Engineer: The target is a bacterial protein of the glyoxalase/bleomycin resistance protein/dioxygenase family, and our binder is a 72-residue minibinder.

Target sequence: MIEPGKNIAIKVPLHKWEETVAYYRDRVGLKVTKELKNSIGFSFGNMTLWIDRVEQQSQVDIWLELFTDDPDKAIETLGSPVRDELEPLDDVNGHWTSDPAGVILLVRNE

Starting binder: EEEELELVVEYDPDAEPIPEEMADLEADALQLVEEGDVDAFLWYRRRWFARYDRRYYRRFRRRFRWYYRRRR

In silico complex, binder last:
């Protein structure tokens, strides 16, 4: 079975990053839980919403975490190709993939 | 009976440094380690190093080690 994970990341182009962080902090009113040079983490229900600053992108990119007790079976259920070119998963049992809209998915054990 | 394991992260400041262009990434990773936020550290590294050369991943791994150990 596939369940929501604990993390969402929105990767934002450099020129929009500060105003996007301010939007979520000041207008939406989310609580800042982590302050890094390249990311701000916000409390978002049972998850953390990370607003990431990326220098080499011109468009927004979304990365989601999904939990499953069987990542191989989950990939079969999702029917989308594994993306091996993304970051190595040497600390977790899981796979990278994408949804039909291009959202990056980490499908991993909890 | 299932063993209780915890994932730990350690920083080795004497290991070969990562490239200067990645200094902000190292600083963020170190902050998360110093705060003891292993989950945030792992999520951070998983989503950042795919956009950089994988050869830098090996240097990063030498400066930031993670492994499972028995909870005491």
């Amino acid at each position: 079975m596939i369940e929501p994970g604990k993390n969402i990341a929105i990767k934002v182009p450099l020129h929009k990053w500060e105003e996007t962080v301010a939007y979520y902090r000041d207008r939406v009113g989310l609580k800042v839980t982590k302050e890094l040079k390249n990311s701000i983490g916000f409390s978002f229900g049972n998850m953390t919403l990370w607003i990431d600053r990326v220098e080499q992108q011109s468009q927004v990119d979304i990365w989601l975490e999904l939990f499953t007790d069987d990542p191989d079976k989950a990939i079969e259920t999702l029917g989308s190709p594994v993306r091996d070119e993304l970051e190595p998963l040497d600390d977790v049992n899981g796979h990278w993939t994408s949804d039909p809209a291009g959202v990056i998915l980490l499908v991993r054990n909890e | 009976e299932e063993e209780e394991l915890e994932l730990v992260v350690e920083y080795d400041p004497d290991a070969e440094p990562i490239p200067e262009e990645m200094a902000d990434l190292e600083a963020d990773a170190l902050q998360l380690v110093e705060e003891g936020d292993v989950d945030a550290f792992l999520w951070y590294r998983r989503r950042w190093f795919a956009r950089y050369d994988r050869r830098y991943y090996r240097r990063f791994r030498r400066r930031f080690r993670w492994y499972y150990r028995r909870r005491r």

What is the site like?

Analyst: It spans several strands and their neighboring loops, with aromatic and aliphatic side chains among many charged ones. Every structure and binding effect here is a computed estimate, presumably reasonable but unmeasured.

Engineer: Take Arg46 to Met with Arg47 to Tyr, in the binder's second helix. Arg46 forms a salt bridge with target Asp91 and lies against Leu89, Val92 and Trp96. Arg47 pairs with target Asp52 and reaches Ala9, Lys11, Ser39, Trp50 and Trp63.

Analyst: Predicted binding is far weaker, and no reliable pose emerges. Removing both salt bridges may be too much, but the substitutions cannot be judged separately.

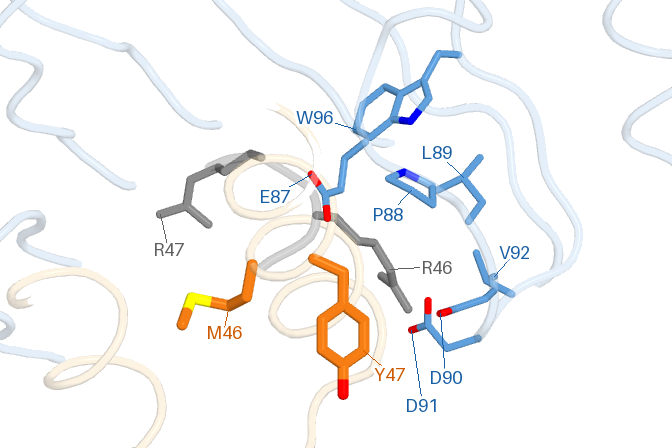
Arg46 to Met and Arg47 to Tyr, overlaid on the earlier pose near target Asp91 and Trp96, with old side chains gray, new ones orange and target residues blue. Dashes in these pictures mark polar contacts in a single prediction; the text counts only contacts that most of the models share.

Engineer: What about Asp28 to Asn with Trp66 to Tyr? Asp28, in the first helix, hydrogen-bonds to the target backbone at Lys37 and Asn38. Trp66, on a strand, hydrogen-bonds to target Asp90 and touches Asp91.

Analyst: This design is predicted to bind far worse. Asn28 trades the backbone bond at target Asn38 for one to its side chain, and Tyr66 loses the Asp90 bond. A charged carboxylate may hold that backbone better than an amide.

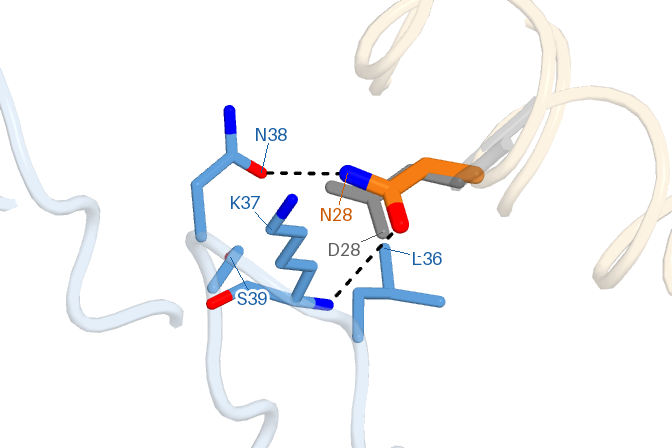
Asp28 to Asn beside target Leu36, Lys37 and Asn38.

Engineer: And Arg47 to His with Ala50 to Tyr? Arg47 has its bridge to target Asp52, while Ala50 touches target Leu86 and makes a backbone bond with Glu87.

Analyst: Predicted binding is about the same, so the starting design remains the incumbent. His47 loses the bridge but hydrogen-bonds to target Lys11. Tyr50 reaches target Lys11, Val54, Gln57 and Trp63, perhaps compensating.

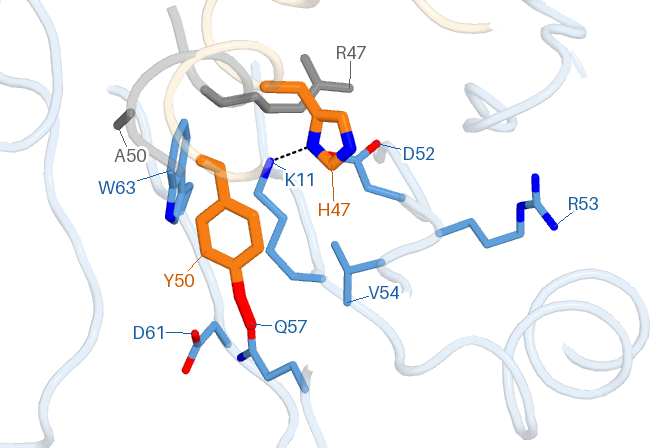
Arg47 to His and Ala50 to Tyr near target Lys11, Asp52 and Trp63.

Engineer: Suppose Asp28 to Asn comes with Tyr44 to Gln. Both original residues touch target Leu36 and hydrogen-bond to Asn38.

Analyst: That is a poorer predicted binder. Asn28 again misses the target's Asn38 backbone, and Gln44 only grazes Leu36. Both changes plausibly loosen the hold on this loop.

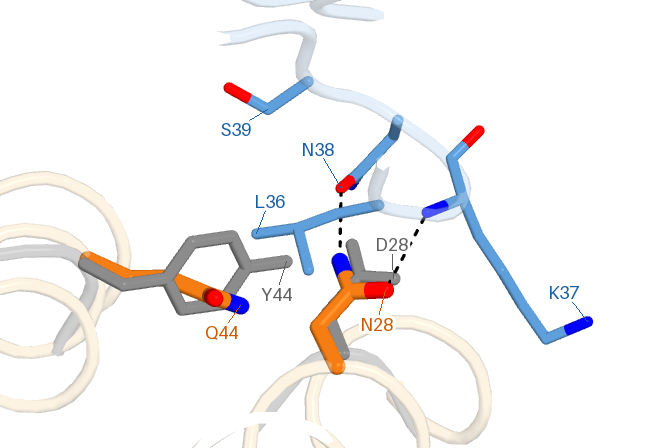
Asp28 to Asn and Tyr44 to Gln around target Leu36 and Asn38.

Engineer: How about Trp43 to Tyr with Arg46 to Tyr? Trp43 covers target Asn7, Ala9, Trp50, Trp63, Glu65 and Leu106, and Arg46 pairs with Asp91.

Analyst: Predicted binding is weaker. Tyr43 gains hydrogen bonds to the target backbone at Ala9 and Trp63 but leaves Leu106. Tyr46 keeps the hydrophobic neighbors without the salt bridge, suggesting that bulk cannot replace charge there.

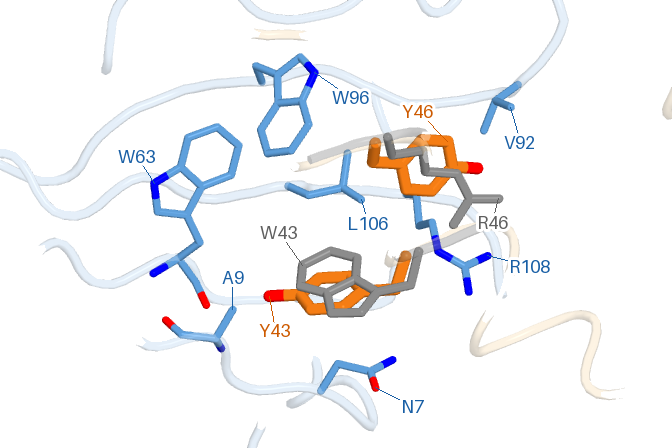
Trp43 to Tyr and Arg46 to Tyr near target Ala9, Trp63 and Trp96.

Engineer: Consider Asp28 to Glu with Ala50 to Trp. Asp28 holds the target backbone at Lys37 and Asn38, and Ala50 sits against Leu86.

Analyst: It is predicted to bind worse. Glu28 keeps those bonds, and Trp50 of the binder adds target Trp63 but loses the Glu87 backbone bond. Binder Tyr44 also loses its bond to target Asn38, so the larger side chains may disturb the fit.

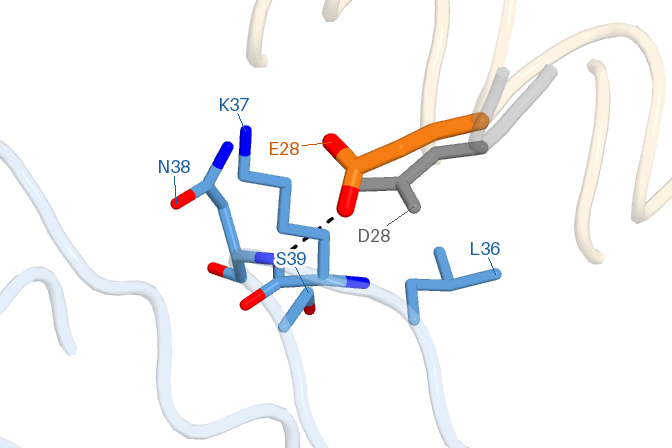
Asp28 to Glu beside target Lys37 and Asn38.

Engineer: What of Trp43 to Ser with Trp48 to Tyr? Trp43 spreads across the target's strands, and Trp48 touches target Asn38, Asp52 and Val54.

Analyst: Predicted binding hardly changes. Ser43 only brushes target Asn7 and Trp50, while Tyr48 gains backbone bonds at Asn38 and Arg53. Either these compensate or Trp43 matters less than its footprint suggests.

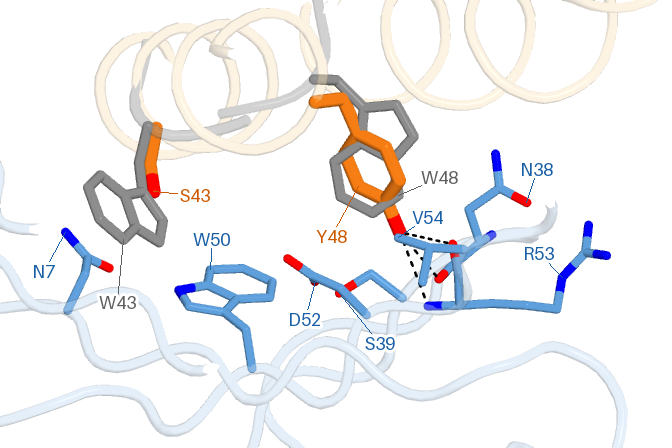
Trp43 to Ser and Trp48 to Tyr near target Asn7, Asn38, Trp50 and Arg53.

Engineer: And Ala40 to Asp with Arg47 to Asp? Ala40 touches target Trp50, and Arg47 lies over that ring while pairing with Asp52.

Analyst: The result is a poorer predicted binder. Asp40 still touches target Trp50. Asp47 pairs with target Lys11, but leaves the aromatic rings and sits near Asp52, where like charges probably repel.

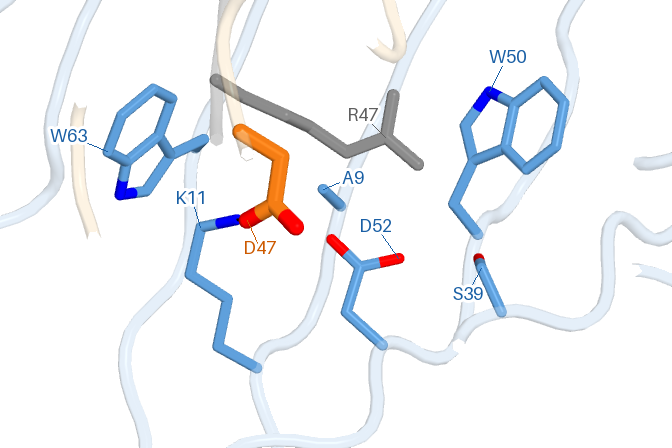
Arg47 to Asp among target Lys11, Trp50, Asp52 and Trp63.

Engineer: Take Leu32 to Phe with Trp66 to Tyr. Leu32 rests against target Lys34 and Leu36, and Trp66 bonds to Asp90.

Analyst: Predicted binding is weaker, although Phe32 additionally reaches target Trp50. Tyr66 again loses the Asp90 bond, which may contribute, but the contacts do not settle the cause.

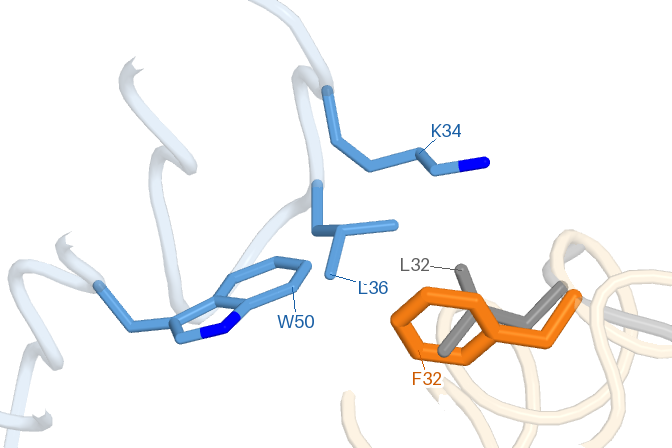
Leu32 to Phe beside target Lys34, Leu36 and Trp50.

Engineer: What about Asp28 to Met with Tyr44 to Gln, replacing residues that hydrogen-bond to the target's loop around Asn38?

Analyst: This design is predicted to bind worse. Met28 touches the loop, but its side chain cannot reproduce the backbone bonds, a plausible cost. Gln44 bonds to target Ser39 instead of Asn38.

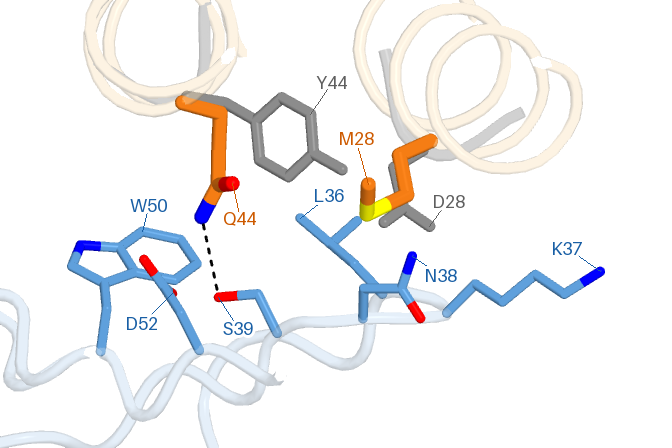
Asp28 to Met and Tyr44 to Gln near target Leu36, Asn38 and Ser39.

Engineer: How does Ala27 to Asp fare with Trp66 to His? Ala27 touches target Lys37, and Trp66 contacts Asp90 and Asp91.

Analyst: Predicted binding is roughly unchanged. Asp27 gains a salt bridge with target Lys37, while His66 touches only Asp91. The Asp90 bond therefore seems dispensable, at least alongside that new bridge.

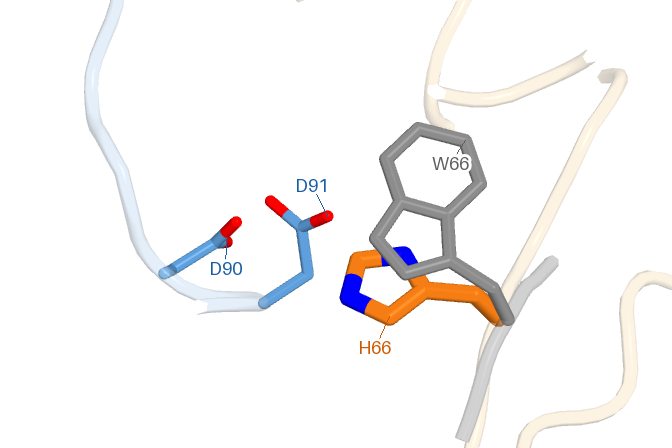
Trp66 to His beside target Asp90 and Asp91.

Engineer: And Ala40 to Asp with Ala50 to Gly? The alanines touch target Trp50 and Leu86, respectively.

Analyst: It is predicted to bind about as well. Asp40 keeps its contact, and Gly50 leaves target Leu86 but retains the Glu87 backbone bond. This tolerance points to Asp47 as the likelier problem in the earlier pairing with Asp40.

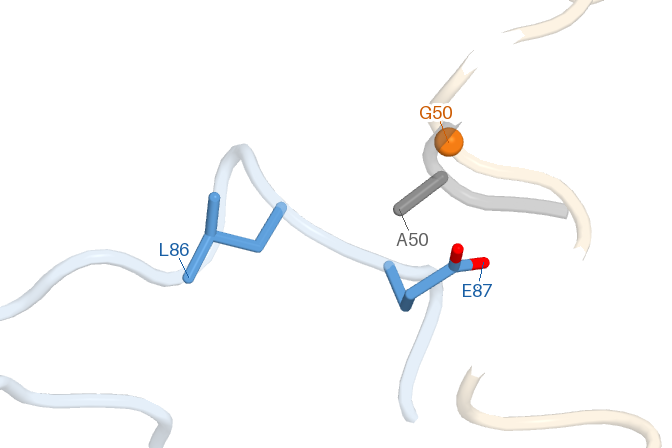
Ala50 to Gly near target Leu86 and Glu87.

Engineer: Consider Trp48 to Phe with Phe49 to Leu. Trp48 meets target Asn38, Asp52 and Val54, and Phe49 makes a backbone bond with Glu87.

Analyst: Predicted binding is stronger, and this design becomes the incumbent. Phe48 keeps target Asn38 and Asp52 and trades Val54 for Ser39, while Leu49 has no persistent contact. The smaller ring may fit more snugly, though either substitution could be responsible.

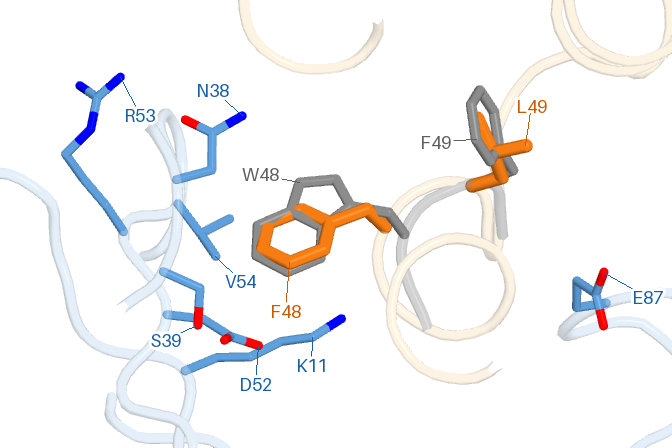
Trp48 to Phe and Phe49 to Leu near target Asn38, Ser39, Asp52 and Glu87.

Engineer: On that incumbent, what about Arg51 to Gly with Tyr57 to Arg? Arg51 touches target Leu86, sharing a backbone bond. Tyr57, in the third helix, hydrogen-bonds to target Glu87 and touches Pro88.

Analyst: That is a better predicted binder, and both substitutions carry forward into the new incumbent. Gly51 makes no lasting contact, while Arg57 forms a salt bridge with target Glu87. Positive charge plausibly suits this acidic loop, although glycine's flexibility could also help.

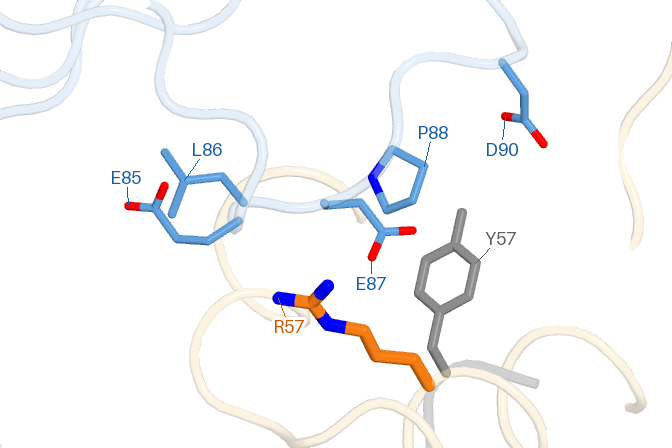
Tyr57 to Arg near target Glu87, Pro88 and Asp90.

Engineer: And Glu35 to Phe with Phe48 to Ser? Binder Glu35 pairs with target Lys34, and Phe48 lies against Asn38, Ser39 and Asp52.

Analyst: It is predicted to bind worse than the incumbent. Phe35 touches target Lys34 without a salt bridge, and Ser48 has no steady partner. Either loss could matter.

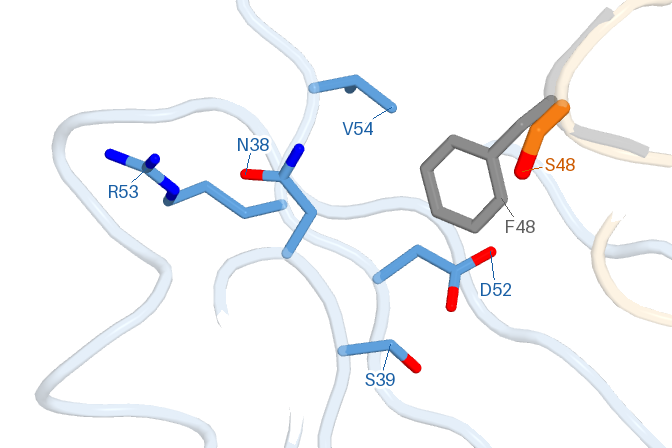
Phe48 to Ser near target Asn38, Ser39 and Asp52.

Engineer: Suppose Phe48 to Ser comes instead with Asp24 to Asn. Asp24, in the first helix, touches target Lys37.

Analyst: Again, predicted binding is weaker. Asn24 makes a backbone bond with target Asn38, and Ser48 remains detached. In both serine designs, binder Tyr44 also loses its Asn38 bond, suggesting that a ring at position 48 supports this patch.

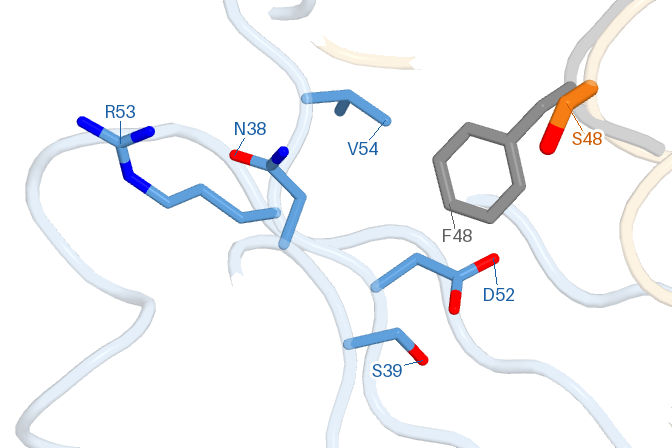
Phe48 to Ser beside target Asn38, Asp52 and Val54.

Engineer: What of Arg46 to Gly with Arg57 to Lys? Arg46 pairs with target Asp91 and touches Leu89, Trp96 and Leu106. Arg57 pairs with Glu87.

Analyst: This is a poorer predicted binder. Lys57 keeps its bridge and adds a bond to the target's Leu86 backbone. Gly46 makes only glancing contacts, and binder Arg45 loses its Asp91 bridge too, so the glycine is the likelier cause.

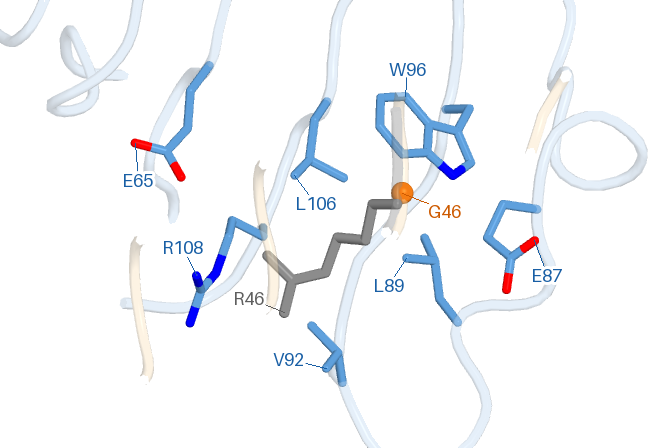
Arg46 to Gly near target Leu89, Trp96 and Leu106.

Engineer: Which design is best overall?

Analyst: The incumbent carrying Trp48 to Phe, Phe49 to Leu, Arg51 to Gly and Tyr57 to Arg. It is predicted to bind far better than the starting design.

Final binder: EEEELELVVEYDPDAEPIPEEMADLEADALQLVEEGDVDAFLWYRRRFLAGYDRRYRRRFRRRFRWYYRRRR

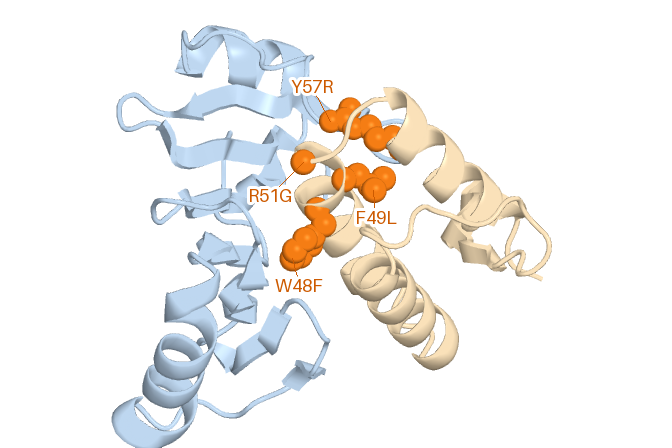
The final complex, with the target pale blue, the binder pale orange and side chains differing from the start as orange spheres.

Engineer: What does this target want from a binder?

Analyst: With the caution that substitutions always come in pairs, the predictions favor positive charge facing the target's Glu87, Asp90 and Asp91, supplied by binder Arg45, Arg46, Arg57 and Arg61. Arg46 also offers a long side chain for the nearby hydrophobic residues. At the target's Leu36 to Asn38 loop, they favor binder Asp28 for backbone hydrogen bonds, Tyr44 alongside, and an aromatic ring at 48, Phe in the best design.

Binder Trp43 and Arg47 cover the target's strands, though Ser and His, respectively, are tolerated with suitable partner substitutions. The predictions disfavor replacing Arg46 or Asp28, putting an acid at 47 beside target Asp52, Gln at 44, Tyr at 66, and shrinking 48 to Ser.